# Shaping an antibody interface against a bacterial HMA domain

The target is a bacterial protein containing a heavy-metal-associated (HMA) domain. The binding site spreads across its helices, strands and connecting loops.

Target sequence: MALKLKVPNIACEGCAETITESIHTMEPDAKVEVDVQAKTVTVESTASEESIKQSIVAAGYEIEGYQ

The binder is an antibody Fv with a heavy chain (HC) and a light chain (LC). Numbering runs sequentially along each chain.

Starting design: VH: EVQLVESGGGLVQPDGSLRLSCAVSGYSIAYGLGLNWIRQAPGKGLEWVASVWLSGSAFYNPSVKGRITISRDDSKNTFYLQMNSLRAEDTAVYYCARRVGSYGGYRKEVWGQGTLVTVSS VL: DIQLTQSPSSLSASVGDRVTITCRASQSLYYPGSNFLNWYQQKPGKAPKLLIYAADKLESGVPSRFSGSGSGTDFTLTISSLQPEDFATYYCQQKLSYPLTFGQGTKVEIK

Backbone model:
């Protein structure tokens, strides 16, 4: 199941690393793709959508919607 | 074990071209964060050259002003750095570096050993 | 562009000494959740090795005698008790904005 989220306050390489690390702390095997220009996070995982969103929010990032 | 191995360095004349490779083993480049290319001129400090993300988005140091293209080939698990119009100031050891994901809470950044590019006059 | 200035550019120290190295950024490296400043160690002929990320987080496998502190524009790398293998050059790096930049380096030499 692939989840694609708009995360508008992604701005930099450090942002992408932080988000990826937060998701991987919960789900180490998740496939995470961050697009810094598009400000999107794509996650393929068996984890729930809410768990993925909570990981992103816990890292300090906002979710504007789905892509 | 994740390893990055740079290759393709060597002696090249000014205005020449060279393609560097960063071959990745032990990990699929479809996972993890983007790849960075960093260079170090002899006796000097570290300078970031370029980054590429999984999406294909690429960013370049202004000092390489459109002379450098970073790319990837997922089927070969390899990243590339195409270098054109080479100048004496491009002489350096070129490293590739990639942060792999936090598998089991473990975080580790991996660097290659470097490949030397010498631009002789 | 964000410039990073390290102090000192070199130092001499003995095994067992406490060593501090500073990195000053030309603008704040804070962004929600973190300060995007890394510390690297490099020995002659070797690739750099990440020690500290996000200003104060220790990379896996790095000895606990290494620590990072600071926020905003002022950051410090501390080695609490210098060991023979710690004689190297240390670099700070910011990952807040492109172009990514490194400090000029600090060489730690045996006294």

All structures and outcomes here are computed, not measured. Each variant is built on and compared with the current lead, initially the starting design.

## Variant 1

Is the variant with HC Y31Q, HC L33R and LC K95I worth synthesizing for tighter binding? No, it is predicted to bind worse, and the starting design stays.

No reliable bound structure emerges, so only the old contacts offer clues. In the lead, HC Y31 hydrogen-bonds to target K31, and HC L33 rests against target A16, E17 and T20. LC K95 forms a salt bridge with target E17. Isoleucine cannot supply that charge, a plausible contributor to the loss.

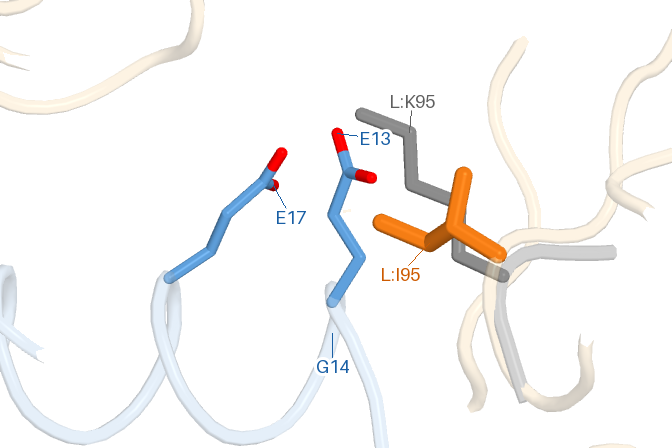
LC K95I with target E13, G14 and E17, showing the old side chain in gray, the new in orange and the target in blue. Throughout, dashed lines are the polar contacts of just the one model drawn; some don't hold up in repeat predictions, and the text doesn't count them.

## Variant 2

True or false: HC G101T with LC Y31E would cost the binder some binding. True, the prediction is weaker binding, so the lead stands.

Again the bound arrangement is uncertain. HC G101 only grazes target H24 in the lead, whereas LC Y31 lies against target A11, C15 and Y61 and hydrogen-bonds to the N9 backbone. Glutamate may suit this largely nonpolar patch poorly.

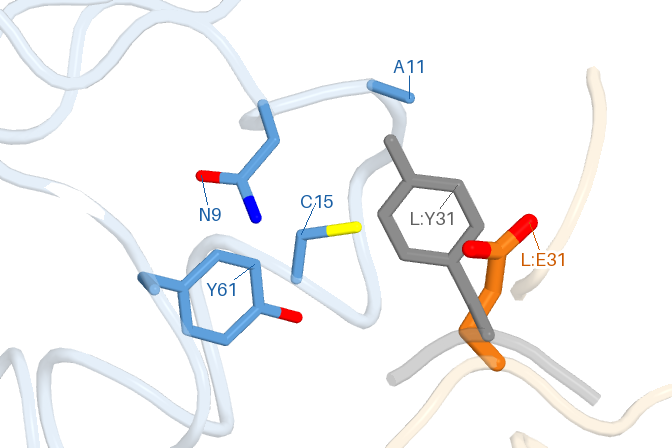
LC Y31E with target N9, A11, C15 and Y61.

## Variant 3

Is LC Y31H with LC G33R likely to gain or lose affinity? A gain is predicted, and this becomes the current lead.

Both replacements sit in CDR-L1. Histidine keeps the hydrogen bond to the target N9 backbone but gives up tyrosine's packing. Where glycine merely brushed target A59, arginine lies against G60 and hydrogen-bonds to the A58 backbone. Exposed carbonyls at a helix end welcome such donors, which may explain the gain.

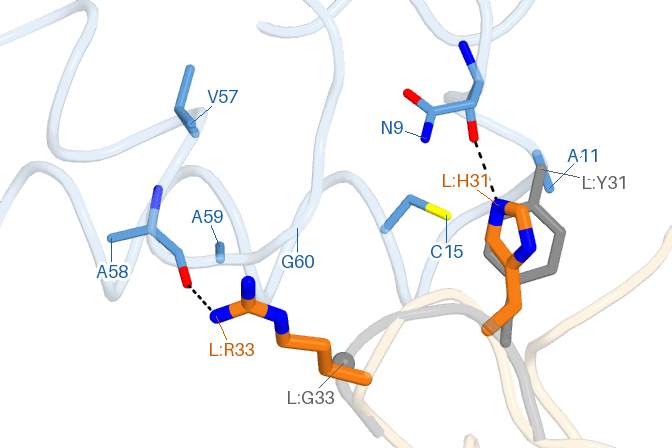
LC Y31H and G33R with target N9, A11, C15 and V57 through G60.

## Variant 4

Do HC L54P, HC G101R, HC R107Y and LC L96A together merit synthesis? Likely yes: predicted binding improves, and all are carried forward.

In the preceding lead, neither HC G101 nor HC R107 holds a steady contact. Now HC R101 lies against target H24 and P28, bonding to the P28 backbone. HC Y107 covers target E21 and H24 and hydrogen-bonds to H24. This added reach from CDR-H3 probably outweighs the fading contact between HC position 54 and target E33. LC position 96 remains peripheral.

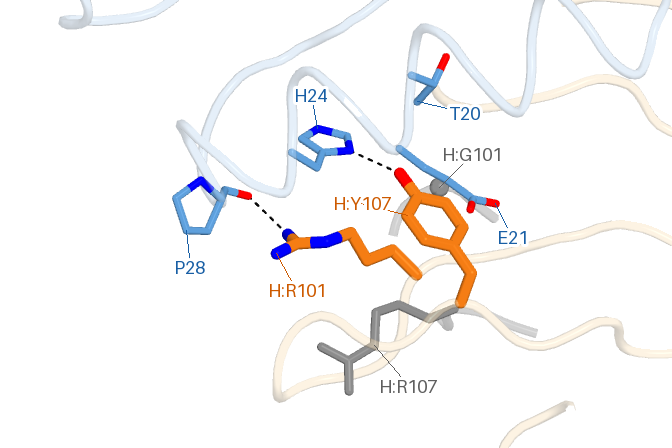
HC R107Y and G101R with target T20, E21, H24 and P28.

## Variant 5

True or false: HC W53F with LC S34H would weaken binding. False; modelled binding strengthens, giving a new lead.

In CDR-H2, tryptophan contacted target E13, A16 and V36, while the smaller phenylalanine retains only E13 in this model. In CDR-L1, histidine turns a glancing contact with target T18 into packing and adds a hydrogen bond to the A59 backbone. That is the more visible explanation, though neither replacement is tested alone.

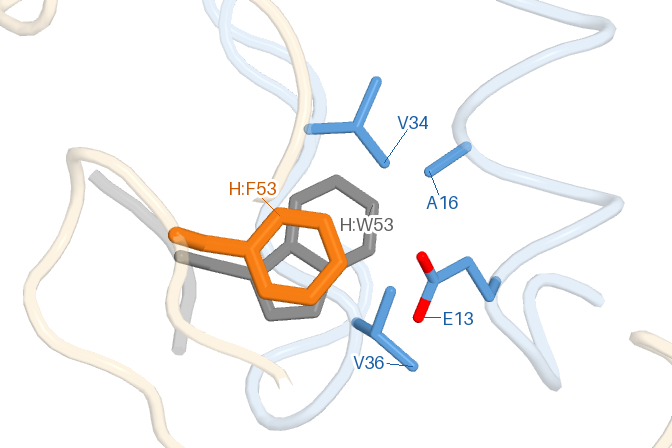
HC W53F with target E13, A16, V34 and V36.

## Variant 6

Should HC Y31G with HC S55N raise or lower affinity? Likely neither; predicted affinity holds, and the lead is kept.

Glycine gives up tyrosine's contact with target K31. Asparagine hydrogen-bonds to target E33 and D35, but neighboring HC S57 loses its bonds to target D35 and Q37. The changes may simply cancel.

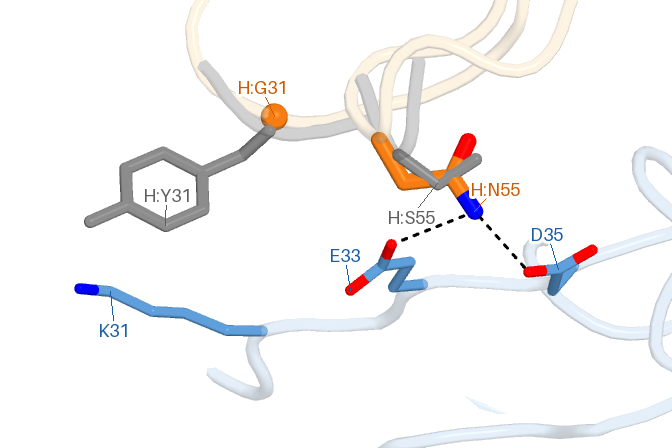
HC S55N and Y31G with target K31, E33 and D35.

## Variant 7

Would LC F36M with LC L100F be worth making? No, it is predicted to bind far worse and is set aside.

LC F36 covers target C12, G14 and C15, and methionine loses the C12 contact. LC F100 reaches target C12 as well as E13, but HC S51 loses its hydrogen bond to E13. A flat ring may fit best over the glycine and cysteines, or the added bulk at LC position 100 may disturb the surroundings of E13.

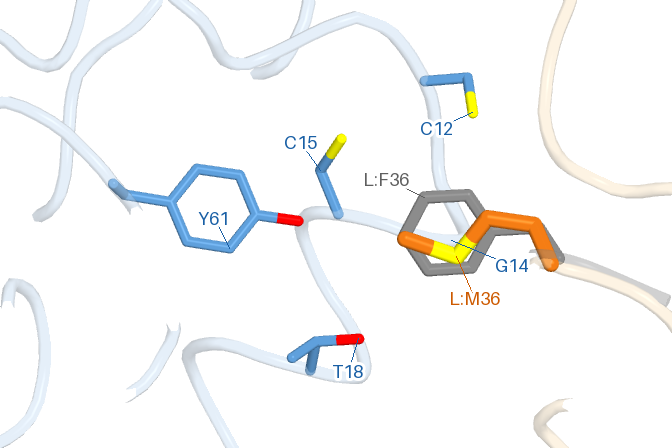
LC F36M with target C12, G14, C15, T18 and Y61.

## Variant 8

True or false: combining HC L33Q, G34A and Y103S would sacrifice binding. False; computed binding improves, and this variant takes the lead.

In CDR-H1, glutamine keeps leucine's contacts with target E17 and T20, drops A16 and adds a hydrogen bond to E21. A neutral amide plausibly suits this acidic helix face. HC A34 only brushes target E13, and HC position 103 has no stable contact before or after. LC K95 also gains a salt bridge with target E13.

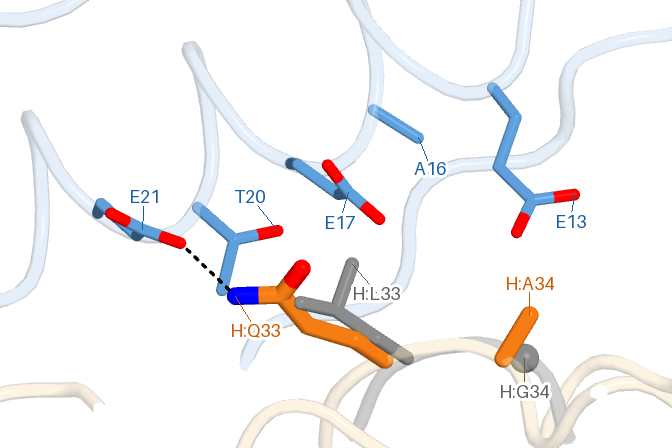
HC L33Q and G34A with target E13, A16, E17, T20 and E21.

## Variant 9

How is affinity likely to respond to HC F59W with LC S97E? It is predicted to stay about level, so the lead stands.

Tryptophan rests against target V36 and Q37, as phenylalanine does, suggesting that either ring serves. LC position 97 only skims target C12 with either side chain.

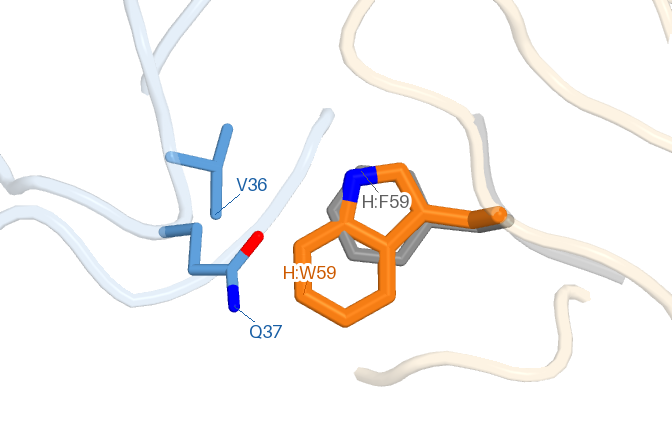
HC F59W with target V36 and Q37.

## Variant 10

Is HC S57E with LC Y53H worth synthesizing? Likely yes: it is predicted to bind better and becomes the current lead.

Serine only grazed target D35 and Q37. Glutamate lies along D35, V36 and Q37 and hydrogen-bonds to the V36 and Q37 backbone, which may offset its like charge near D35. In the LC framework, histidine trades tyrosine's faint contact with target E21 for a hydrogen bond to E17.

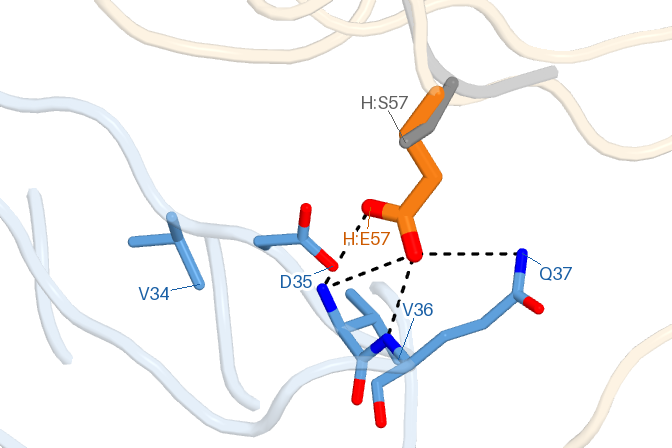
HC S57E with target V34 through Q37.

## Variant 11

True or false: HC Q33E, HC F53M and LC Y98W together would cost binding. True, the predicted loss is large, and the lead stays.

HC E33 loses glutamine's bond to target E21 and puts negative charge beside E17. Methionine loosens the packing that HC F53 now makes with target A16 and V36. Tryptophan reaches target V36 but loses tyrosine's hydrogen bond to E13, and HC N36 and S51 lose theirs too. Stripping partners from this carboxylate is probably costly.

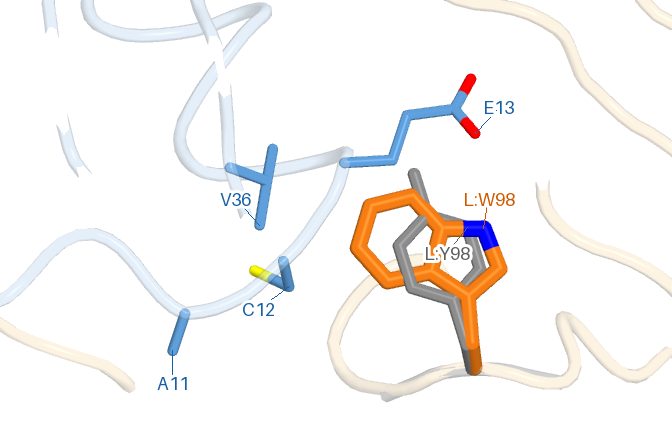
LC Y98W with target A11, C12, E13 and V36.

## Variant 12

Would HC F59M, HC R101T and LC R33K together gain or lose affinity? A large loss is predicted, so none is kept.

Methionine largely gives up the ring's contact with target V36 and Q37. Threonine hydrogen-bonds to target H24 but no longer reaches P28, and HC Q33 loses its bond to target E21. Lysine preserves arginine's contacts with target A58 and G60, so the contacts point more toward the HC replacements.

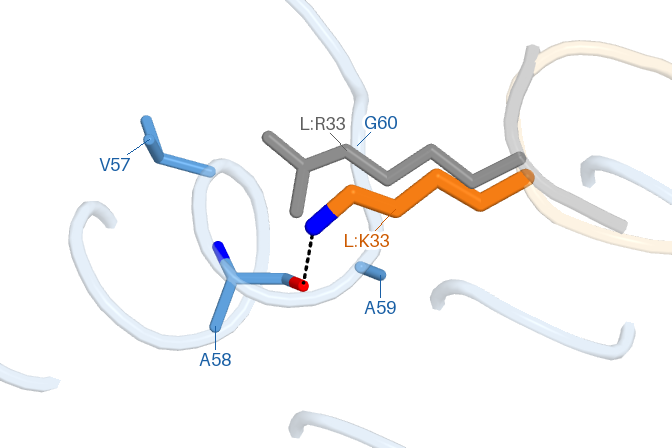
LC R33K with target V57 through G60.

## Variant 13

Is a variant combining HC Y31I, HC E57S, HC Y107S and LC R33L worth making? No, modelled binding is weaker, and the lead holds.

Isoleucine loses target K31. HC S57 bonds to target D35 but gives up glutamate's backbone bonds, while HC S107 loses target H24. Leucine still touches target G60 but has no side-chain donor for the A58 backbone. These losses cannot be weighed separately.

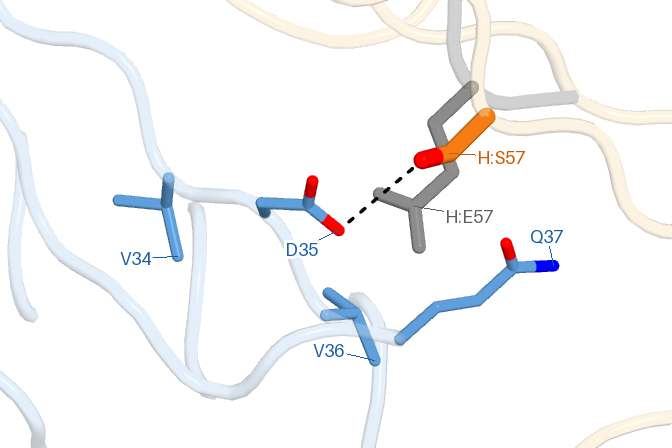
HC E57S with target V34 through Q37.

## Variant 14

True or false: HC F53L, HC Y107Q, LC R33K and LC S97R together would reduce binding. True by prediction, so the lead is unchanged.

Leucine makes only light contact with target A16 and V36, and glutamine keeps target E21 but loses H24. Lysine again preserves the bond to the target A58 backbone, and LC position 97 stays marginal. Losing the aromatic rings is the likelier cause.

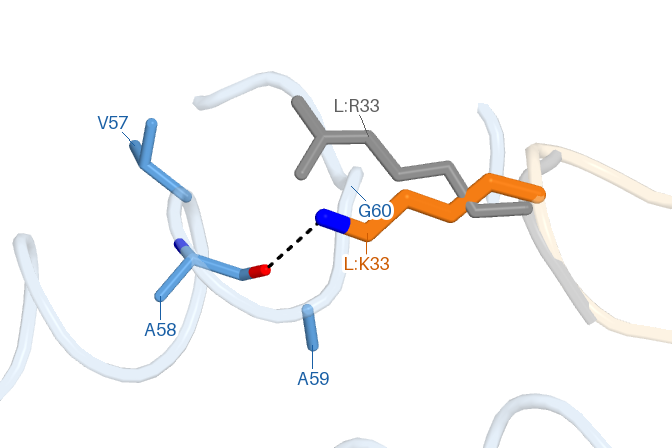
LC R33K with target V57 through G60.

## Variant 15

Is HC S55T with LC H53L likely to gain or lose affinity? Likely neither; computed binding is about the same, and the lead remains.

Threonine meets target E33 as serine does. Leucine gives up histidine's hydrogen bond to target E17 with little apparent penalty. That bond may be dispensable, hinting that HC S57E mattered more in variant 10.

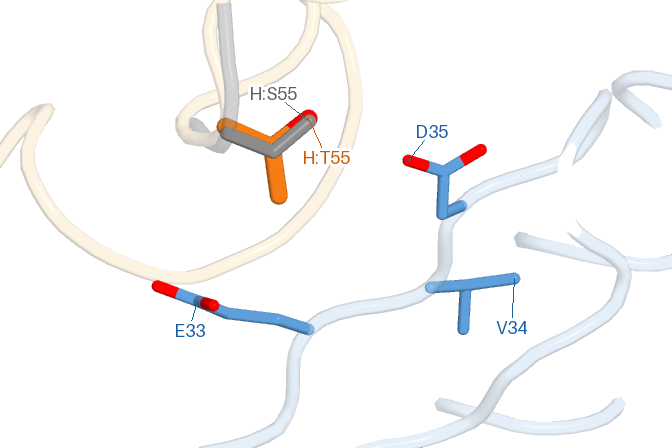
HC S55T with target E33, V34 and D35.

## Variant 16

Do HC F53M, HC A58I, LC R33H and LC L100K together deserve synthesis? No, predicted binding is far weaker, and they are discarded.

Methionine shifts from target A16 and V36 to E13, while isoleucine loses alanine's faint contact with target Q37. Histidine keeps target G60 but loses the A58 backbone bond. LC K100 adds a salt bridge with target E13, which does not rescue the combination.

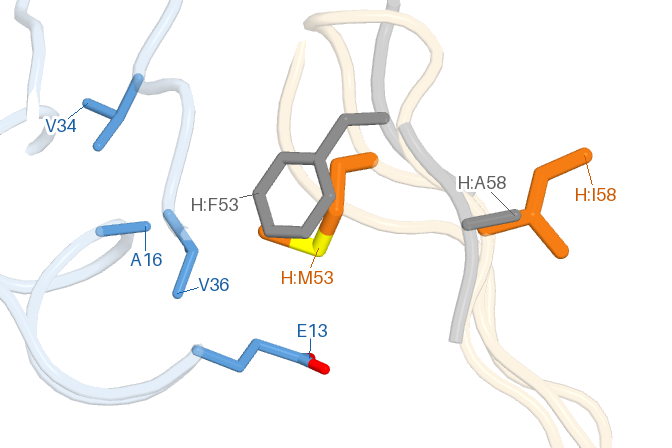
HC F53M and A58I with target E13, A16, V34 and V36.

## Variant 17

True or false: HC Y31N, F59L and Y107F together would cost binding. True, a loss is predicted, and the lead stays.

Asparagine only skims target K31 and nearby residues, and leucine keeps target Q37 but loses V36. Phenylalanine still covers target E21 and H24 but lacks the hydroxyl that bonds to H24. Since removing HC Y31 was tolerated in variant 6, the other replacements look more suspect.

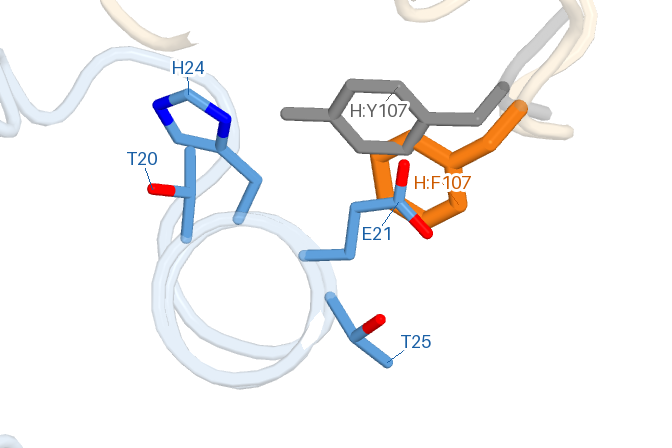
HC Y107F with target T20, E21, H24 and T25.

## What this target wants from a binder

Variant 10 is the best design overall. Its interface is confidently modelled, and it is predicted to bind far better than the starting design.

Final design: VH: EVQLVESGGGLVQPDGSLRLSCAVSGYSIAYGQALNWIRQAPGKGLEWVASVFPSGEAFYNPSVKGRITISRDDSKNTFYLQMNSLRAEDTAVYYCARRVRSSGGYYKEVWGQGTLVTVSS VL: DIQLTQSPSSLSASVGDRVTITCRASQSLYHPRHNFLNWYQQKPGKAPKLLIHAADKLESGVPSRFSGSGSGTDFTLTISSLQPEDFATYYCQQKASYPLTFGQGTKVEIK

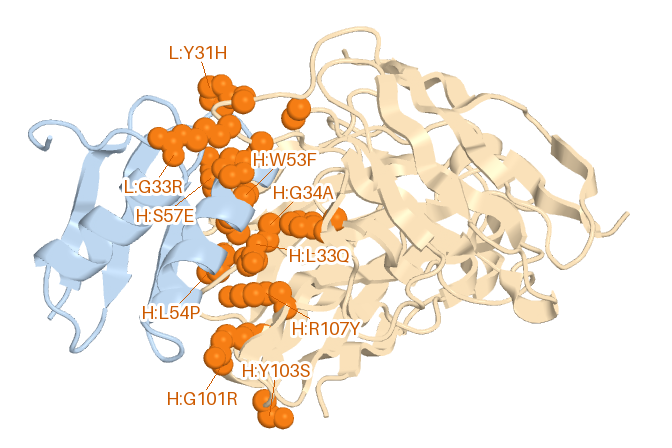
The final complex, with the target pale blue, the binder pale orange and side chains that differ from the start as orange spheres.

Because the replacements come in groups, preferences at individual positions are inferences.

Along the acidic helix, the predictions favor hydrogen-bond donors and positive charge. HC N36, HC S51 and LC Y98 bond to target E13, LC K95 pairs with E13 and E17, and HC R99 and Q33 engage E21.

They also favor aromatic rings: LC F36 over target C12, G14 and C15, HC F53 against A16 and V36, and phenylalanine or tryptophan at HC position 59 against V36 and Q37. HC Y107 both covers and bonds to target H24, with HC R101 reaching on to P28.

At exposed target backbone, the models favor polar side chains: LC H31 for N9, LC R33 for A58, LC H34 for A59, and HC E57 for V36 and Q37. HC positions 31 and 55 and LC positions 53 and 97 appear more forgiving.

The predictions argue against exchanging the central rings for methionine or leucine, removing the partners of target E13, or placing an acid beside target E17.